The target is an HPt domain-containing protein.

Target sequence: MSKEETKIDVLLTTLWDRNLPLLRERLDTLDRAAAAAASGGHLPETLRSDALGIAHKLSGSLGMFGRHRGTEIAREMEAILRDMAPTDLPRLAVLAAELRSAVFPEG

Starting nanobody, numbered sequentially along its chain: EVQLVESGGGVVQPGRSLRLSCAASGFLSSGDYMHWVRQAPGKGLEWIGNINYEGFTNYNPSLKSLVTISRDDSTNTLYLQMNSLRAEDTAIYYCAKVTYSGTGDYSKIKGEYWGKGTLVTVSS

Backbone model:
Amino acid sequence: MSKEETKIDVLLTTLWDRNLPLLRERLDTLDRAAAAAASGGHLPETLRSDALGIAHKLSGSLGMFGRHRGTEIAREMEAILRDMAPTDLPRLAVLAAELRSAVFPEG
Amino acid sequence: EVQLVESGGGVVQPGRSLRLSCAASGFLSSGDYMHWVRQAPGKGLEWIGNINYEGFTNYNPSLKSLVTISRDDSTNTLYLQMNSLRAEDTAIYYCAKVTYSGTGDYSKIKGEYWGKGTLVTVSS
């Protein structure tokens, strides 16, 4: 089944393109949080709170841009950032990399 | 057989608030979105925002402080609350449903359904 462009798709594509700088900034913040968590598990509270908010927002918004896998990754990152279980923290870096790939799938 | 019916439009004075309704046949499935879109006279479509099956809302950044989208699952009704209305908010307001299917990294659009619209006129 081939994808057809809808009126909503056109409007959302325009919105996506206009907000790419913000999206890139958000992904960079998630990368910083993942890196901090990997460095012995100390993640400053302000960075954790920012990253949690970003993960929450992306989990609810990426689906409308067709990034279904991105939605799932963001939800998992949100849960890890909320719970901060030590055994899950190393996974944040893997998820952050996968999220960027899911958001920008062009090779 | 998706049917969407908007209501609540009319003539309102600037500064007033208005709530539009969209009665929908059928419920949102996982991955579906309900949208509000408007078209001012002589202009193109402008996306207002949406709500997904879990109740998560997204808004056009230029409108986010002026509107609120909500849903009542018990009546299968979508709402658009608009505050501090201005003349530039005069438009036909549509609700739309987008359904998705597919697996893997990306969902594929299965269908796009629109109501007939409801006219809001903000007149001083």

All structures and outcomes here are computed, with verdicts resting on predicted interface scores rather than measured affinities.

The first candidate carries Glu54Asp in CDR2 and Glu112Gln in CDR3, and its predicted binding is much stronger than that of the starting nanobody. The shorter Asp54 keeps the salt bridge to target Arg75. Glu112 hydrogen-bonds to the target backbone at Lys7 and Ile8, whereas Gln112 bonds at Glu5 and Ile8 and lies against Glu4. A neutral amide plausibly suits this acidic stretch better than a carboxylate, although the two mutations are not tested separately. Both carry forward, making this the current lead.

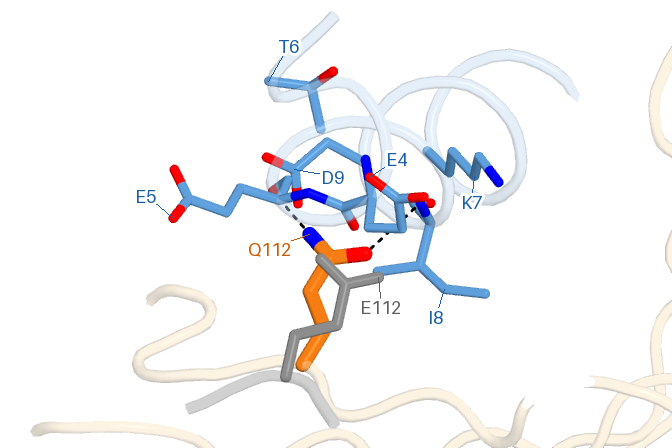
Glu112Gln, with the old side chain in gray, the new one in orange and target residues Glu4 through Asp9 in blue. Here and below, any dashes link polar atoms that lie close in one sampled model; some don't hold up in repeat predictions, and the text doesn't count them.

Tyr100Phe and Asp105Ile, both in CDR3, are together predicted to strengthen binding. Without the hydroxyl, residue 100 gives up a hydrogen bond to the backbone of target Met64, but its ring now meets Phe65, Gly66 and His68 as well as Met64. Residue 105 leaves target Arg69 for target Ala102 and Pro105, nonpolar partners that suit isoleucine. Exchanging polar contacts for broader nonpolar ones may explain the gain, and both mutations are kept.

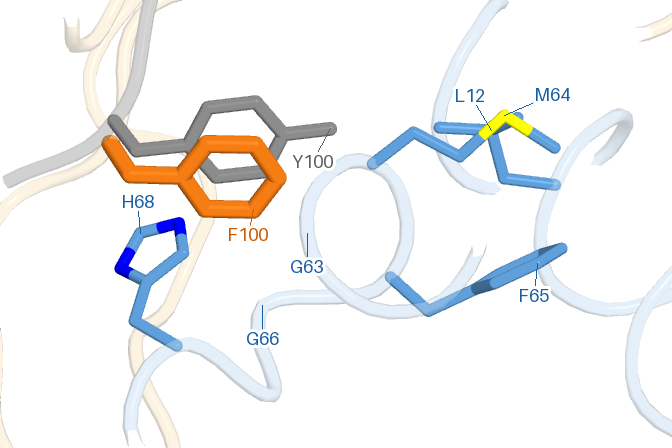
Tyr100Phe beside target Met64, Phe65, Gly66 and His68.

With Asn58Asp in CDR2 and Gly102Asp in CDR3, predicted binding is much weaker. In the current lead, Asn58 hydrogen-bonds to the backbone of target Gly60, while Gly102 only grazes target His68. The candidate cannot be placed reliably on the target, so its contacts are unknown. One possible cause is that aspartate lacks the amide with which asparagine can donate a bond to a backbone carbonyl.

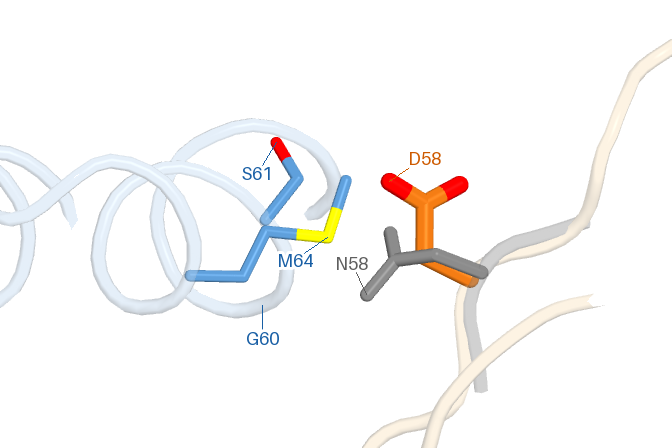
Asn58Asp with target Gly60, Ser61 and Met64.

The candidate combining Tyr53Pro in CDR2 with Tyr106Leu in CDR3 is superior by the score. Tyr106 rests against target Arg67, while Leu106 also reaches target Gly66 and Pro105, suggesting that the smaller, branched side chain fits this surface more closely. Binder Tyr33 gains a hydrogen bond to target His68. Residue 53 has no consistent target contact before or after, so the contacts cannot show what proline contributes. Both mutations join the current lead.

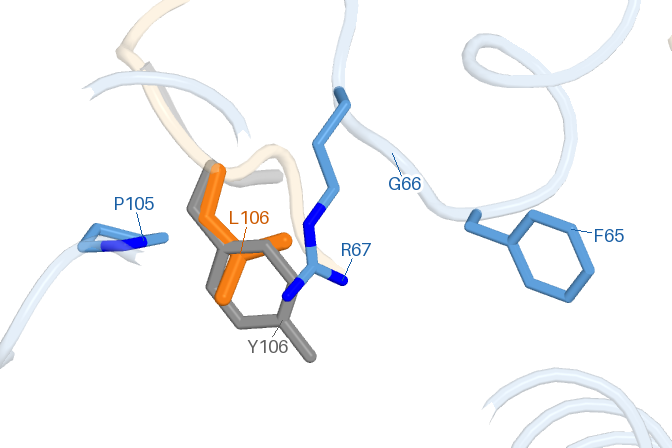
Tyr106Leu among target Phe65, Gly66, Arg67 and Pro105.

Asp54Glu with Leu106Gly is predicted to be strongly deleterious. Glu54 still pairs with target Arg75, but Gly106 loses the leucine's contacts with target Gly66 and Arg67 and scarcely reaches Pro105. Binder Tyr33 also parts from target His68, and binder His35 from target Met64. Removing the leucine side chain probably leaves a gap and may loosen CDR3.

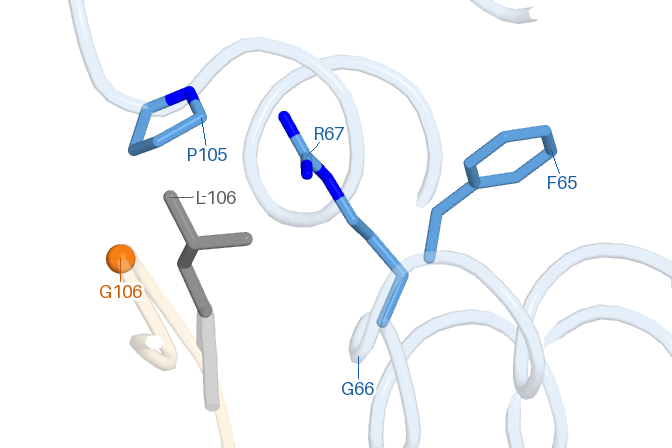
Leu106Gly near target Gly66, Arg67 and Pro105.

Two CDR3 mutations, Ile105Pro and Gln112Glu, give a candidate that is inferior to the current lead by the score. The new proline touches target Pro105 but no longer Ala102. Glu112 retains the hydrogen bond to the backbone of target Ile8 while moving away from Glu4 and Glu5, as might be expected from repulsion between like charges. Binder Tyr33 and Ser107 both lose their hydrogen bonds to target His68.

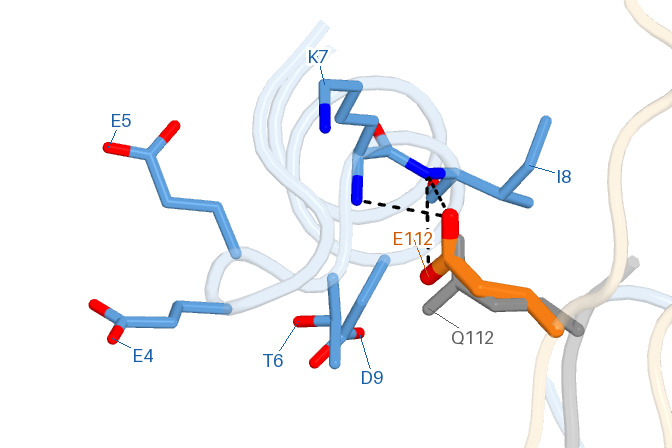
Gln112Glu alongside target Glu4, Glu5, Lys7 and Ile8.

Tyr33Leu in CDR1 and Phe56Arg in CDR2 are predicted to weaken binding greatly. In the current lead, Tyr33 covers target Gly63, Met64 and His68, and Phe56 lies over target His56 and Gly60. No dependable pose emerges for the candidate. Both mutations remove a flat ring from a surface containing glycine, where rings can approach the backbone closely, but this explanation remains an inference.

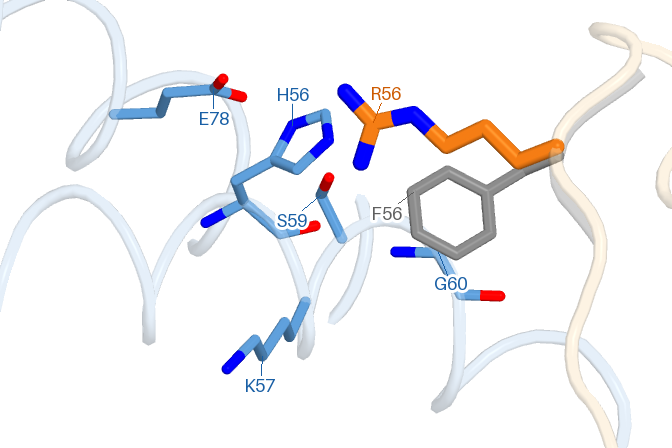
Phe56Arg, laid onto the current lead's pose, near target His56, Lys57 and Gly60.

Pairing Phe56Leu with Ile105Thr makes predicted binding much weaker. Leu56 still meets target His56 and Gly60, and Thr105 still meets target Ala102 and Pro105, so the direct contacts do not explain the size of the drop. Elsewhere, binder Tyr33 loses its packing against target His68, as does framework Trp47 against target Leu11. The smaller replacements may fit the same partners less snugly.

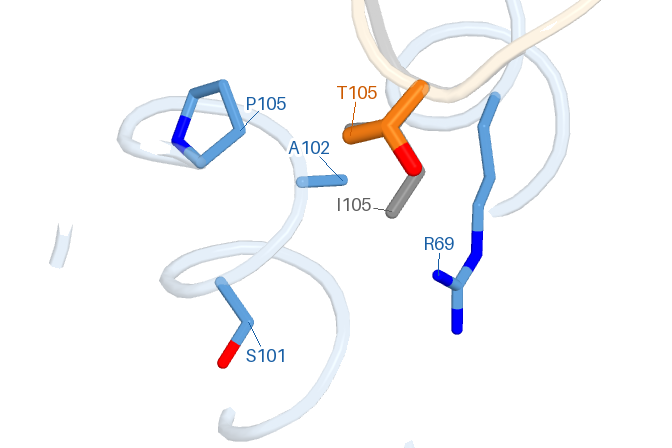
Ile105Thr with target Arg69, Ser101, Ala102 and Pro105.

Phe100Pro and Ser107Gly, both in CDR3, are predicted to be deleterious. Pro100 retains target Met64 but gives up Phe65, Gly66 and His68. Ser107 makes a backbone-to-backbone hydrogen bond with target Gly66 and also bonds to His68, whereas Gly107 merely brushes target Asp9 and Thr13. Binder Leu106 trades target Gly66 for Trp16, which suggests that the loop has shifted.

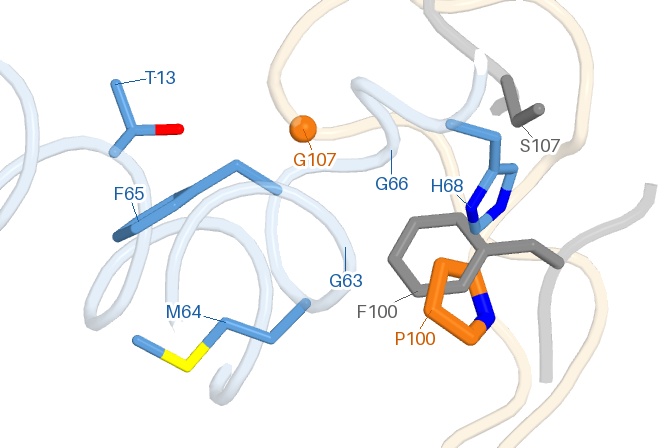
Phe100Pro and Ser107Gly with target Thr13, Met64, Phe65, Gly66 and His68.

A candidate with Asp54Glu and Ile105Pro is far inferior by the score. The salt bridge to target Arg75 survives, but residue 105 again loses target Ala102. As in the earlier candidate with Asp54Glu, binder Tyr33 separates from target His68 and binder His35 from target Met64. The repetition hints that the longer acid holds its salt bridge at a cost to CDR1 contacts, although neither candidate isolates it.

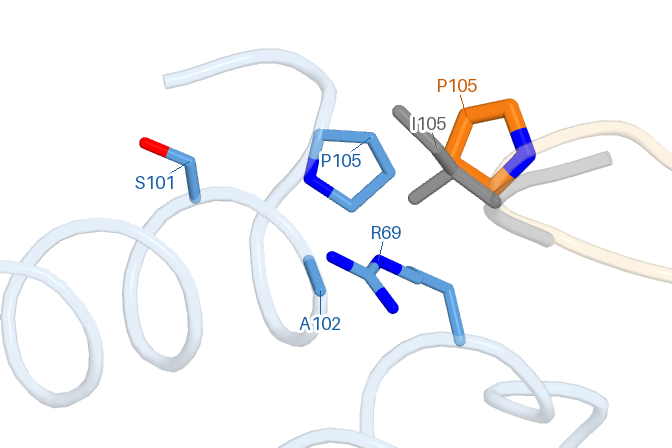
Binder mutation Ile105Pro beside target Ala102 and Pro105.

Predicted binding is weaker with Phe56Ser and Leu106Tyr. Serine is too small to replace the ring against target His56 and keeps only a marginal contact with Gly60. The restored Tyr106 touches target Arg67 and Pro105 but misses Gly66. Both sites lose some packing, so either could account for the decline.

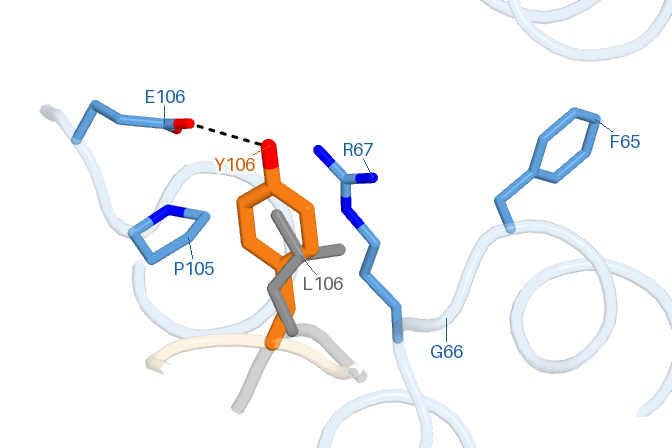
Leu106Tyr next to target Gly66, Arg67 and Pro105.

Combining Phe56Ser with Phe100Ser is predicted to weaken binding sharply. The modelled complex is too uncertain for its contacts to be read. In the current lead, these rings cover separate target patches, one at His56 and Gly60 and the other along the loop from Met64 toward His68. Small polar side chains would probably leave both poorly covered.

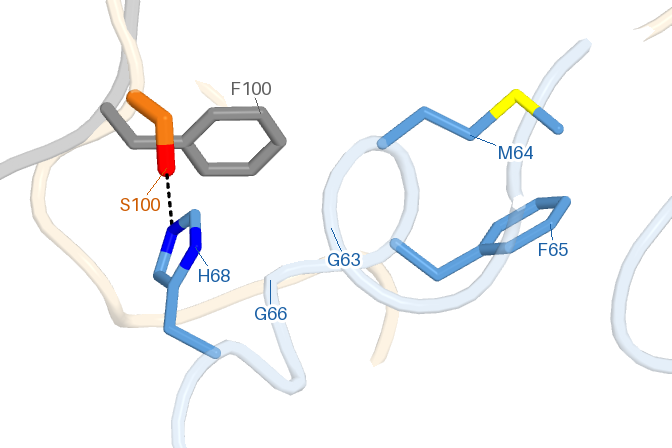
Phe100Ser with target Gly63 through Gly66 and His68.

Tyr33Ala in CDR1, together with Gly104Ser in CDR3, is predicted to be highly deleterious. Ala33 keeps none of the tyrosine's contacts with target Gly63, Met64 and His68, and binder Phe100 also loses its hold on the latter two. Residue 104 has no persistent target contact in either form. The pattern suggests that Tyr33 helps seat neighbouring binder residues, though serine could also alter the shape of CDR3.

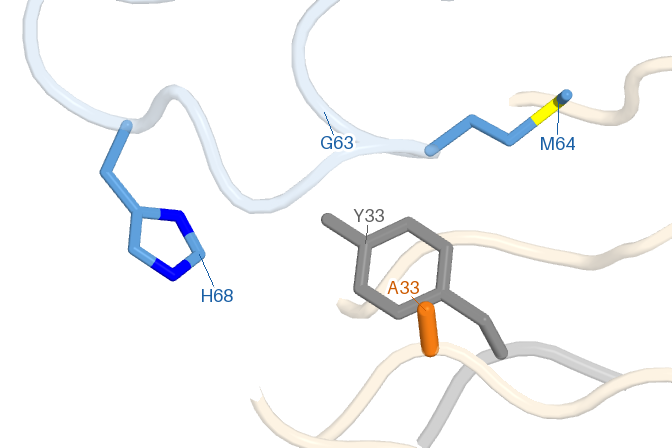
Tyr33Ala facing target Gly63, Met64 and His68.

The candidate bearing Tyr33His and Gln112Thr is inferior by the score. His33 preserves contact with target Gly63 and Met64, but this shorter side chain neither touches nor bonds to His68. Thr112 keeps the hydrogen bond to the backbone of target Glu5, losing the one to Ile8 and the contact with Glu4. Both replacements are polar, so reach seems to matter as well as the ability to form hydrogen bonds.

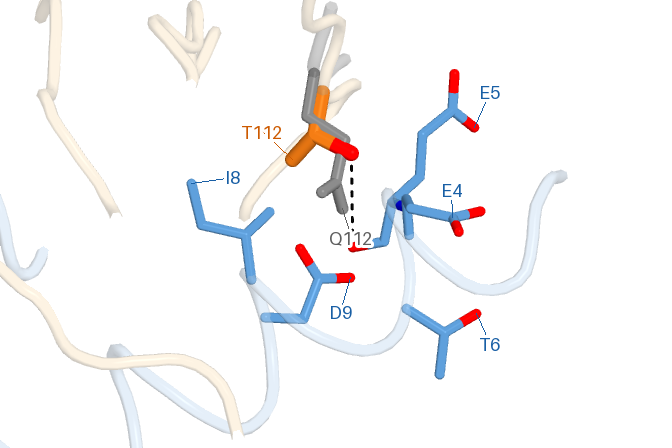
Gln112Thr near target Glu4, Glu5 and Ile8.

With His35Trp in CDR1 and Gln112Tyr in CDR3, predicted binding is far weaker. His35 touches only target Met64, while Trp35 adds Ile8, Leu11 and Leu12. However, Tyr112 lacks the glutamine's hydrogen bond to the backbone of target Ile8, and binder Val98 loses contact with that same residue. The larger rings may crowd this region, a reminder that extra contacts need not mean a better fit.

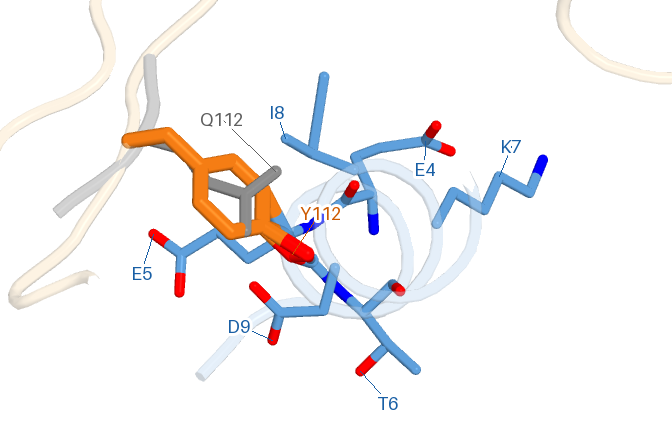
Gln112Tyr along target residues Glu4 through Asp9.

Phe56Asn in CDR2 and Val98Leu in CDR3 yield a candidate far inferior to the current lead by the score. Its position on the target is unresolved, leaving only the old contacts as a guide. Asparagine removes the ring that covers target His56 and Gly60, and leucine may be too bulky where valine meets target Ile8.

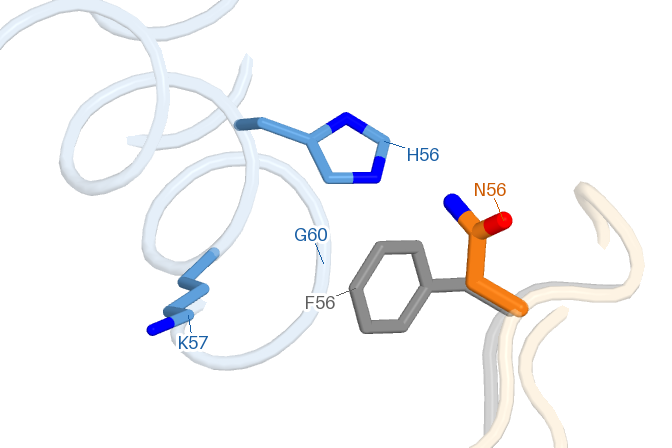
Phe56Asn, superimposed on the current lead's pose, with target His56, Lys57 and Gly60.

Tyr33Trp with the CDR3 mutation Ile109Val is predicted to weaken binding severely. Trp33 stays against target Gly63 and Met64 but loses His68, hydrogen bond included. Binder His35 and Asn50 lose target Met64, and binder Trp47 loses target Leu11. Residue 109 makes only glancing contacts either way, so a poor fit of the larger ring is a plausible cause.

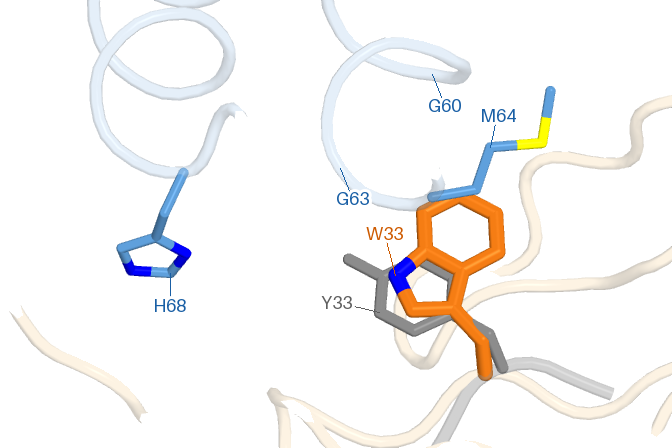
Tyr33Trp among target Gly60, Gly63, Met64 and His68.

Phe56Gly and Phe100Tyr together are predicted to be strongly deleterious. Gly56 makes no lasting contact with the target. Tyr100 regains its hydrogen bond to the backbone of target Met64 and still touches Gly66 and His68, but its ring no longer lies against Met64 or Phe65. The recovered bond apparently cannot offset the packing lost at the two sites.

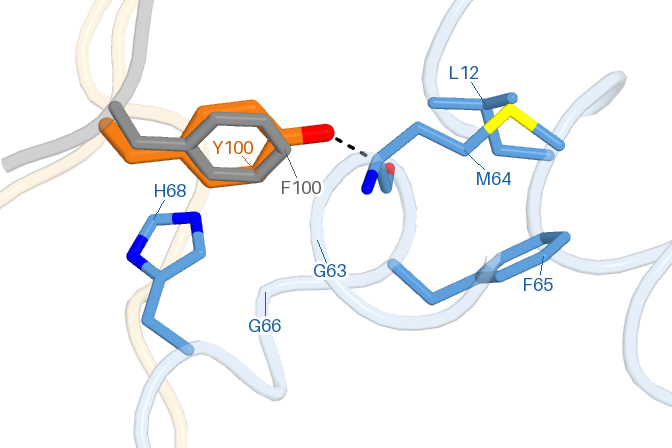
Phe100Tyr beside target Met64, Phe65, Gly66 and His68.

The best design overall is the fourth candidate, which carries Tyr53Pro, Glu54Asp, Tyr100Phe, Asp105Ile, Tyr106Leu and Glu112Gln. Its interface is modelled with confidence, and its predicted binding is much stronger than that of the starting nanobody.

Final sequence: EVQLVESGGGVVQPGRSLRLSCAASGFLSSGDYMHWVRQAPGKGLEWIGNINPDGFTNYNPSLKSLVTISRDDSTNTLYLQMNSLRAEDTAIYYCAKVTFSGTGILSKIKGQYWGKGTLVTVSS

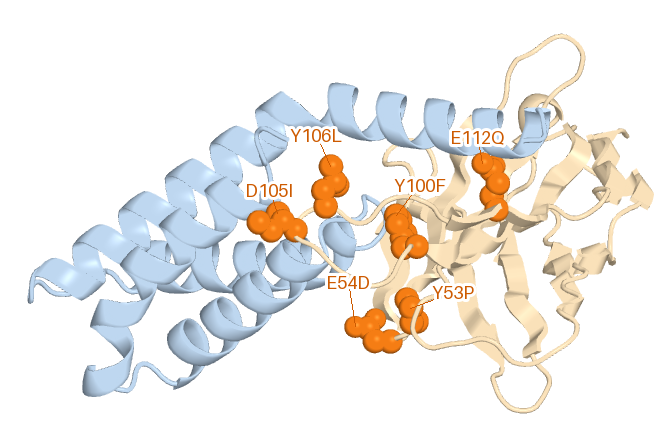
The whole final complex, with the target in pale blue, the binder in pale orange and side chains that differ from the start as orange spheres.

The predictions favor a binder that lays aromatic rings across the target's surface from His56 to His68. Binder Phe56 covers target His56 and Gly60, while binder Tyr33 and Phe100 share target Met64 and His68, with the tyrosine adding a hydrogen bond. Beside them, branched nonpolar side chains, Ile105 and Leu106, suit the patch around target Pro105. Binder Val98 and framework residues Val37, Trp47 and Trp114 cover the target helix bearing Ile8, Leu11 and Leu15.

The favored polar residues have a particular reach and charge. These are a short acid at binder position 54 for target Arg75, asparagine at 58 for the backbone of target Gly60, serine at 107 for target Gly66 and His68, and neutral glutamine at 112 to bridge the backbone of target Glu5 and Ile8.

The predictions disfavor replacing the rings at binder positions 33, 56 and 100, even with the other aromatics tried, as well as trimming the side chains at 105 to 107, adding bulk at 35, 98 or 112, and placing an acid at 58 or 112. Because every candidate changes two residues at once, each preference at a single position remains an inference from paired mutations.